A surface that mixes exposed aromatic rings with charged side chains asks two things of a binder: to cover the nonpolar parts, and to compensate the polar groups for any water it displaces. A nanobody faced this problem on a DUF4833 domain-containing protein from Bacteroidota, whose sequence here may represent a single domain. All structures and binding effects described below were computed, not measured.

Target: MNFLLSIWLVTMAMAPVREAPKAEPCECTIGNQFPTPPKDQGSLFYIQRTPNTNTIMYDVNLDRGVPNEEEPVRVYWLRYGENGQKEDLSYIQRHYAYGIKSRKLENNTFELRFVSYKKLPFYLSRSARDNRYHILATVNGKQIEVSRVFLQIEGGSFWLPNVVCAQVKGVDPVSGKEVIQSFKP

Starting nanobody: QVQLVESGGGLVQAGGSLRLSCTASGYIFRRSLMAWYRQAPGKERELVAAIFPNGHTIYADSVKGRFTISRDNTKNTVSLQMDSLKPEDTAVYYCNADPDPEVDTPNRQFWGQGTQVTVSS

This is the structural model for those sequences.
Amino acid sequence: MNFLLSIWLVTMAMAPVREAPKAEPCECTIGNQFPTPPKDQGSLFYIQRTPNTNTIMYDVNLDRGVPNEEEPVRVYWLRYGENGQKEDLSYIQRHYAYGIKSRKLENNTFELRFVSYKKLPFYLSRSARDNRYHILATVNGKQIEVSRVFLQIEGGSFWLPNVVCAQVKGVDPVSGKEVIQSFKP
Amino acid sequence: QVQLVESGGGLVQAGGSLRLSCTASGYIFRRSLMAWYRQAPGKERELVAAIFPNGHTIYADSVKGRFTISRDNTKNTVSLQMDSLKPEDTAVYYCNADPDPEVDTPNRQFWGQGTQVTVSS
């Protein structure tokens, strides 16, 4: 089921999406062609996917030092497949593909979900260790401070991609060691 | 270059119908997500309806059941049938083409000039 189409079809069926069972394992094929985006104080994570190097950036949107309640995460393109320029998401890309649905929790913490894949909750919170905001997710039972999501797409089209594997990369928030987990969406 | 030419706007009484049409230049249409957006004075532009190359459709909640988007790939035309029109449907309606970026086109979206729809009470 394609990442964009799958989520759209599930929401059209109006069936509630509950916390799903653990996803099936997979082994993503990534290659070494993807650039590493610049990282600054507000950077959270980014998404890359086949077949091109265009990258979707996720930055914390701070309003006087705390995340904006209506839009805690700012999402935009870096168009590495062209000139690397920053570009806003289109309406459809924001609301049906790469956008974030948020729910504020206590202490300026947010529960987040991709509009196009609601089975994986992730959390925006500030770490006392470095006083920076991070994204935490649990994938295959492992907690990850997320830095990169990679989508292996085989077939379909940009609007109806066939996502065969998703990889979440980051660090263990306690040990700081690299963690990589993959699943079939 | 891609050009989008809109027609069919006008003044109509509440409860009435209008049909908007948009014709696109040929090479981009078949691969594009085609859409209608609208913008009322003082408001942000909002999606009304979209139709994918494979025929799947999206509608804003406010127009579901009243509006129908369709495409004719032979005539490179996207249409919006608007029934049971309400005064809150009053806006400038814009045709939009969003081509598949996998073909690496430099302009992601194309916009028509807009056509006014006015629904009187």

Residues are numbered sequentially along each chain, with no antibody scheme. At the start, the binder's L33 (CDR1), F52 (CDR2) and D98 (CDR3) lay against the target's loop residue W159. Binder Y37 and L47 (framework) and I58 (CDR2) covered a helical patch formed by target Y91, I92 and Y96, while CDR3 also reached target P51, R79, E82 and F158. Each step mutated the template, the best design up to that point.

## Step 1: N54L and R108Q

Together, N54L in CDR2 and R108Q in CDR3 were predicted to impair binding. Binder N54 had touched target L160, and R108 had formed a salt bridge with target E82 while lying against the like-charged R79. Neither replacement kept a steady contact. The pose shifted, bringing a backbone hydrogen bond between binder D104 and R79 but parting binder E102 from target P51. Losing the salt bridge may have mattered, although the two mutations could not be judged separately.

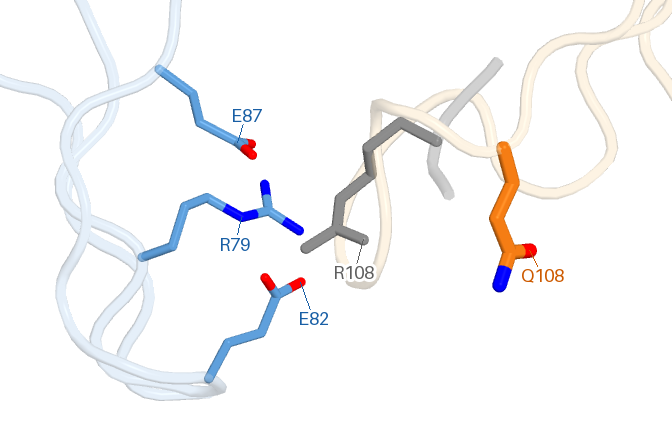
R108Q near target R79, E82 and E87, with the old side chain in gray, the new one in orange and target residues in blue. Dashes in these pictures mark polar contacts in a single prediction; a bond that most other predictions lack is treated as absent in the text.

## Step 2: P101D

P101D in CDR3 left predicted binding about the same. The proline had rested on target F158. Aspartate kept that contact and added salt bridges with target R49 and R79 and a hydrogen bond to N52. The cost of desolvating a carboxylate, or of losing proline's rigidity, may have cancelled these gains. The template kept P101.

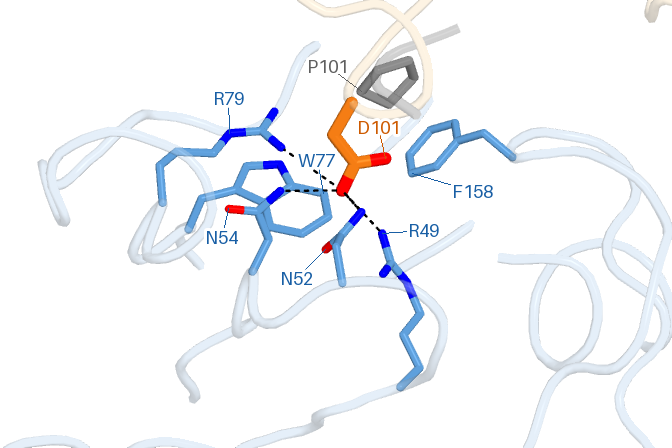
P101D with target R49, N52, R79 and F158.

## Step 3: D100T

The CDR3 mutation D100T came out behind in the prediction. Binder D100 had only grazed target F158, yet with threonine the complex could not be modelled reliably. So faint a contact did not explain the loss; the aspartate may have helped to shape its own loop.

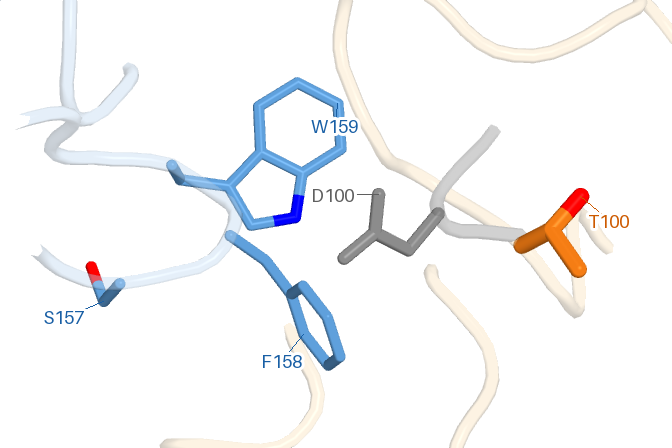
D100T beside target S157, F158 and W159.

## Step 4: D100I and R108F

Predicted binding was much weaker with D100I and R108F, and the binder's placement became uncertain. Both exchanged a CDR3 charge for a hydrophobic group. Phenylalanine could not reproduce the salt bridge from R108 to target E82, and isoleucine removed the aspartate near target F158. Either or both could have been responsible.

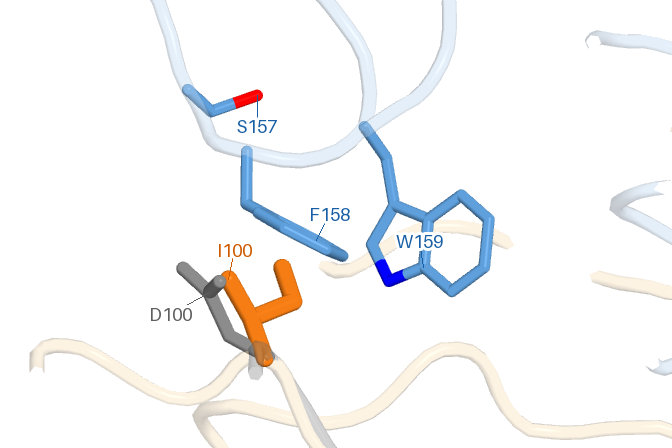
D100I beside target S157, F158 and W159.

## Step 5: D98A and D100M

D98A combined with D100M was predicted to destabilize the complex severely. Binder D98 had lain against target W159, with D100 at the edge of F158, and no dependable binding mode emerged for the variant. Aromatic neighbors alone were evidently a poor guide to where nonpolar side chains would suit CDR3.

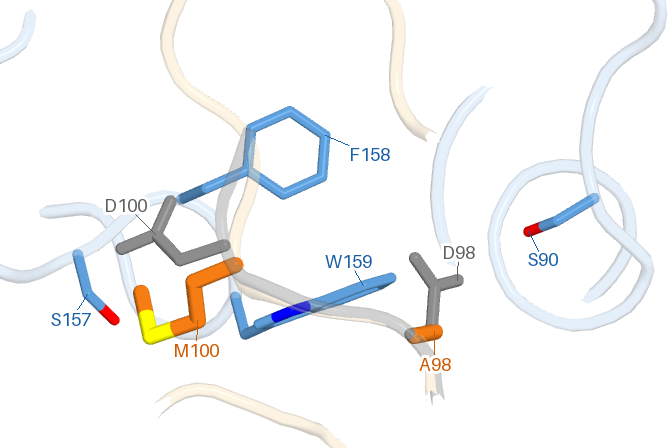
D98A and D100M, overlaid on the earlier design's pose, near target S90, F158 and W159.

## Step 6: L33W

In CDR1, L33W was expected to hurt binding. Leucine had bridged target I92 and W159, whereas the tryptophan variant had no reliable pose. An indole offers more nonpolar surface, but it was probably too bulky for the space between these residues.

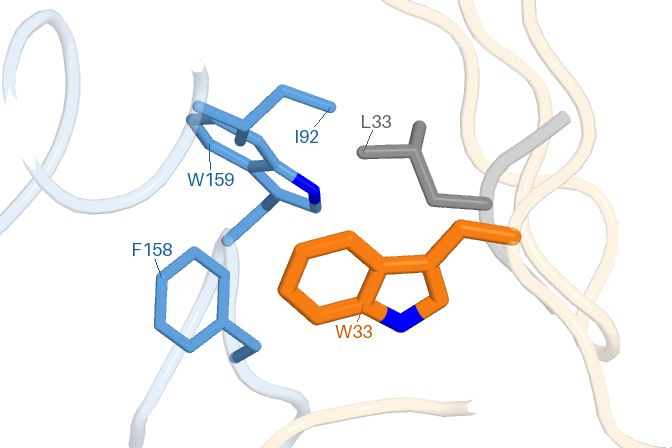
L33W with target I92, F158 and W159.

## Step 7: E102M

E102M in CDR3 gave weaker predicted binding. Glutamate had leaned on target P51, and with methionine the model no longer placed the binder with confidence. Methionine might seem a natural partner for a proline ring, but the result suggested that the negative charge had some value here.

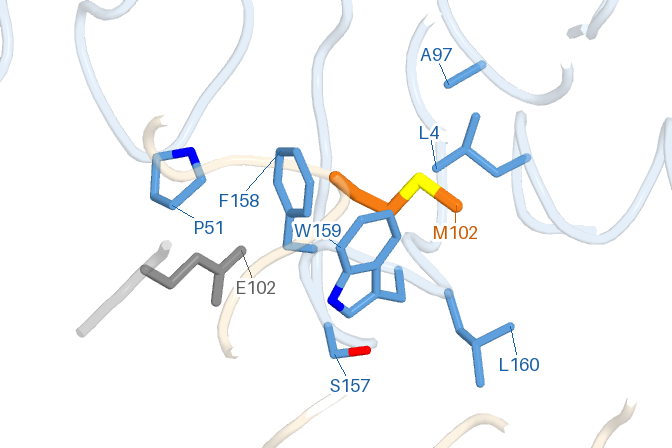
E102M, overlaid on the earlier design's pose, near target P51, F158 and W159.

## Step 8: E102D and N107E

The CDR3 pair E102D and N107E was predicted to improve binding, and both entered the template. Where glutamate had simply touched target P51, D102 formed a salt bridge with target R49 and lay against N52, accepting a hydrogen bond from it. Binder D100 also gained a hydrogen bond to the backbone of target F158, and R108 came against target E87.

Position 107 had no lasting contact before or after. The shorter acid at 102, apparently better placed for its partners, was thus the likelier cause, though it was not tested alone.

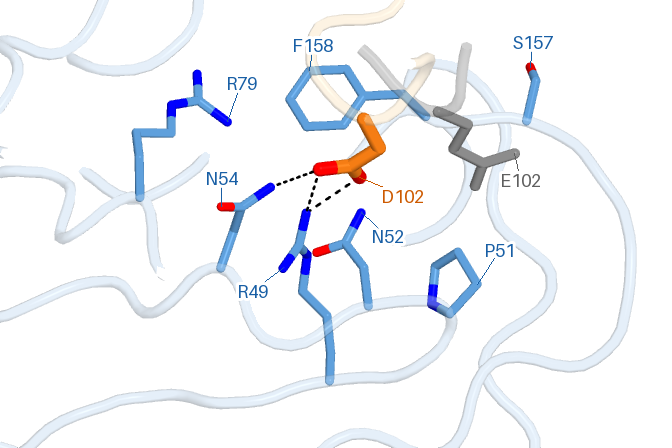
E102D among target R49, P51, N52 and N54.

## Step 9: V103S

With V103S in CDR3, the design came out far behind in the prediction and lacked a trustworthy pose. The valine had made no steady contact with the target, so the contacts offered no explanation. Its branched side chain may have supported the loop conformation next to D102.

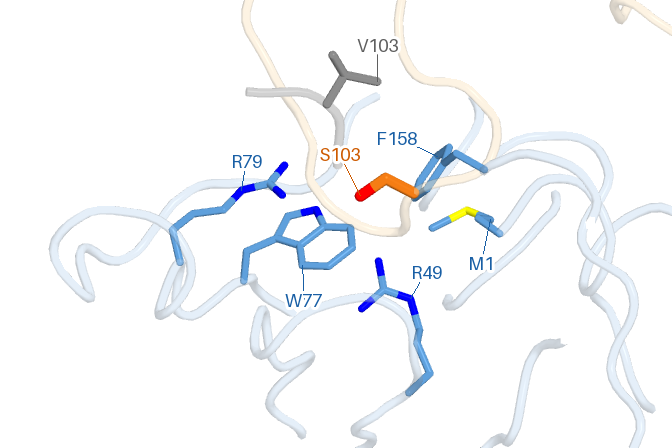
V103S, overlaid on the earlier design's pose, near target R49, W77, R79 and F158.

## Step 10: L33E and I58L

L33E and I58L together were predicted to impair binding greatly, and the pose was left in doubt. Binder L33 had contacted target I92 and W159, and I58 had contacted Y96. Placing a carboxylate between nonpolar groups was plausibly the greater cost, but the subtler change of shape at 58 could also have contributed.

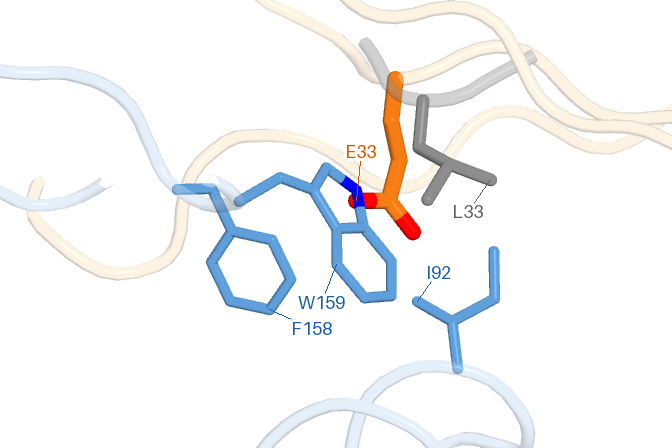
L33E with target I92, F158 and W159.

## Step 11: L33I

L33I was predicted to stabilize the complex and was carried forward. Isoleucine touched the same target residues as leucine, I92 and W159, and binder Y37 regained its contact with target Y91. Meanwhile, binder N54 left target L160, and two hydrogen bonds involving backbone disappeared, from binder D98 to W159 and from D100 to F158. Since the isomers differ only in branching, a better fit of shape probably outweighed those losses.

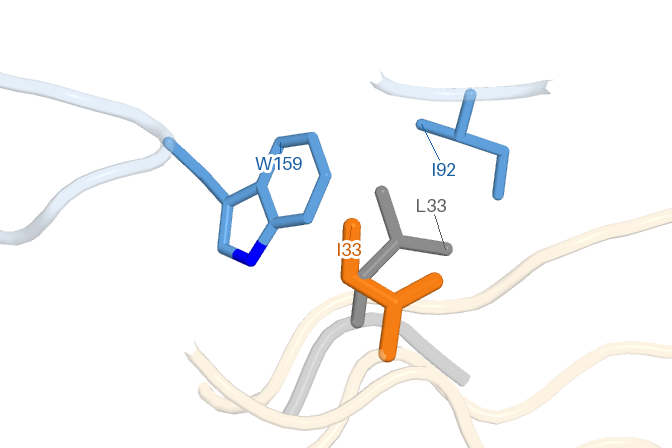
L33I with target I92 and W159.

## Step 12: F52L and Q109N

Predicted binding weakened when F52L in CDR2 was paired with Q109N in CDR3. Binder F52 had packed against target W159, which leucine scarcely reached. At 109, both amides only brushed target S90. The lost contact between aromatic rings was the more likely cause, although neither mutation was isolated.

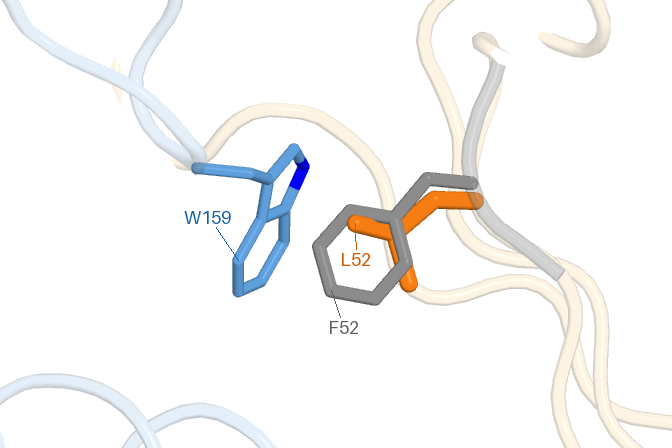
F52L beside target W159.

## Step 13: I33Y

I33Y was expected to hurt binding badly. Tyrosine still contacted target I92 and W159, so no missing partner accounted for the drop. Taken with the tryptophan result, it suggested that this space accommodated a compact aliphatic group better than a large ring.

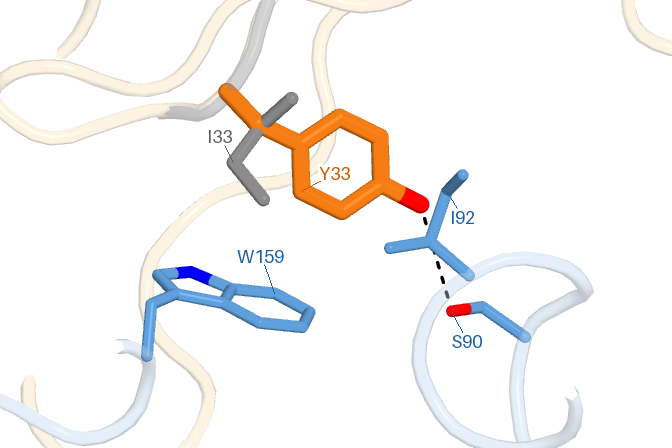
I33Y with target S90, I92 and W159.

## Step 14: D100E and P101G

The variant carrying D100E and P101G fell far behind in the prediction. In the template, binder P101 lay against target W77 and F158, and its backbone hydrogen-bonded to R79; glycine retained only a glancing contact with F158. E100 met F158 more fully than aspartate had, but binder D102 lost its salt bridge with target R49. Glycine may have loosened the loop, though the longer acid could also have displaced it.

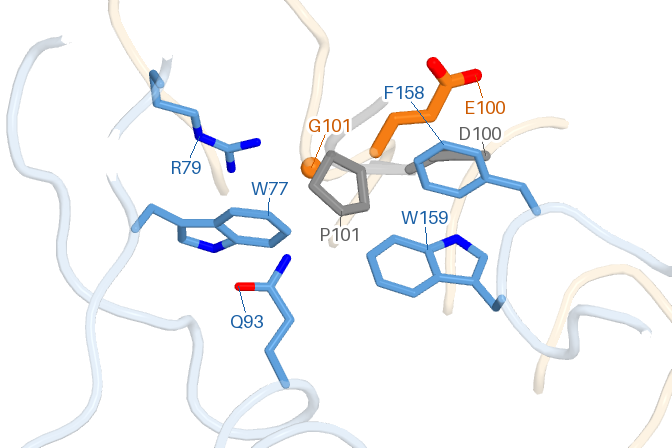
D100E and P101G near target W77, R79, F158 and W159.

## Step 15: D102T

D102T made predicted binding much weaker. Aspartate had paired with target R49, hydrogen-bonded to N52 and rested on P51, whereas threonine only skimmed P51, N52 and F158. The backbone hydrogen bond from binder P101 to target R79 was also lost, and binder R108 moved away from R79. This single mutation supported the inference that the carboxylate anchored the surrounding loop.

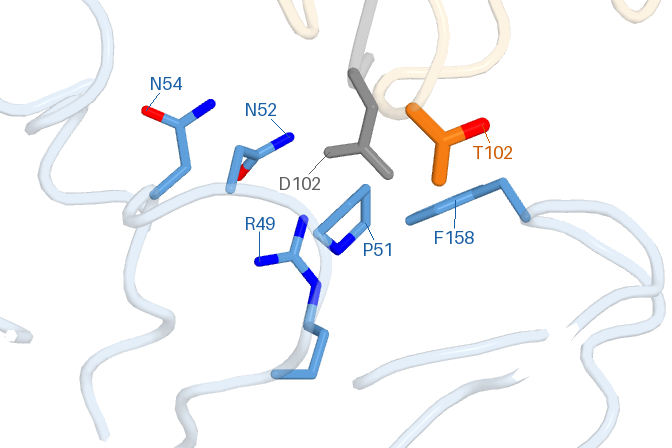
D102T among target R49, P51, N52 and F158.

## The final design

The best design was the template from step 11, carrying L33I, E102D and N107E. Its predicted binding was far stronger than that of the starting nanobody, with moderate confidence in the modelled interface.

Final nanobody: QVQLVESGGGLVQAGGSLRLSCTASGYIFRRSIMAWYRQAPGKERELVAAIFPNGHTIYADSVKGRFTISRDNTKNTVSLQMDSLKPEDTAVYYCNADPDPDVDTPERQFWGQGTQVTVSS

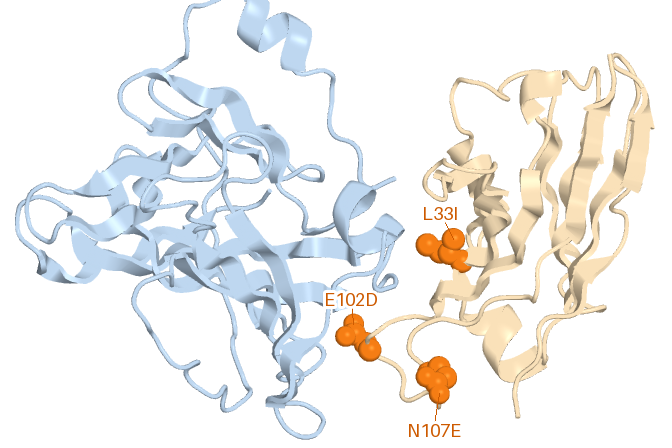
The whole final complex, with the target in pale blue, the binder in pale orange and side chains that differ from the start as orange spheres.

## What the target wanted

On the nonpolar side, the predictions favored a compact branched residue at binder position 33, preferably isoleucine, against target I92 and W159. The aromatic F52 also appeared to suit W159. Binder Y37 and L47 covered target Y91, and I58 covered Y96, although their individual contributions were not tested.

On the polar side, they favored aspartate at binder position 102, facing target R49 and N52. Beside it, P101 sat on target W77 and F158, where aspartate was tolerated without gain. Binder R108 paired with target E82 and E87, and D98 hydrogen-bonded to target S90; every variant replacing either fared worse, though always alongside another mutation.

The predictions argued against large rings and probably charge at 33, against neutral residues at 102, and against replacing D100 or making V103 a serine, despite how little those two touched the target. Overall, they favored closely fitted side chains and well-placed charges over added hydrophobic bulk.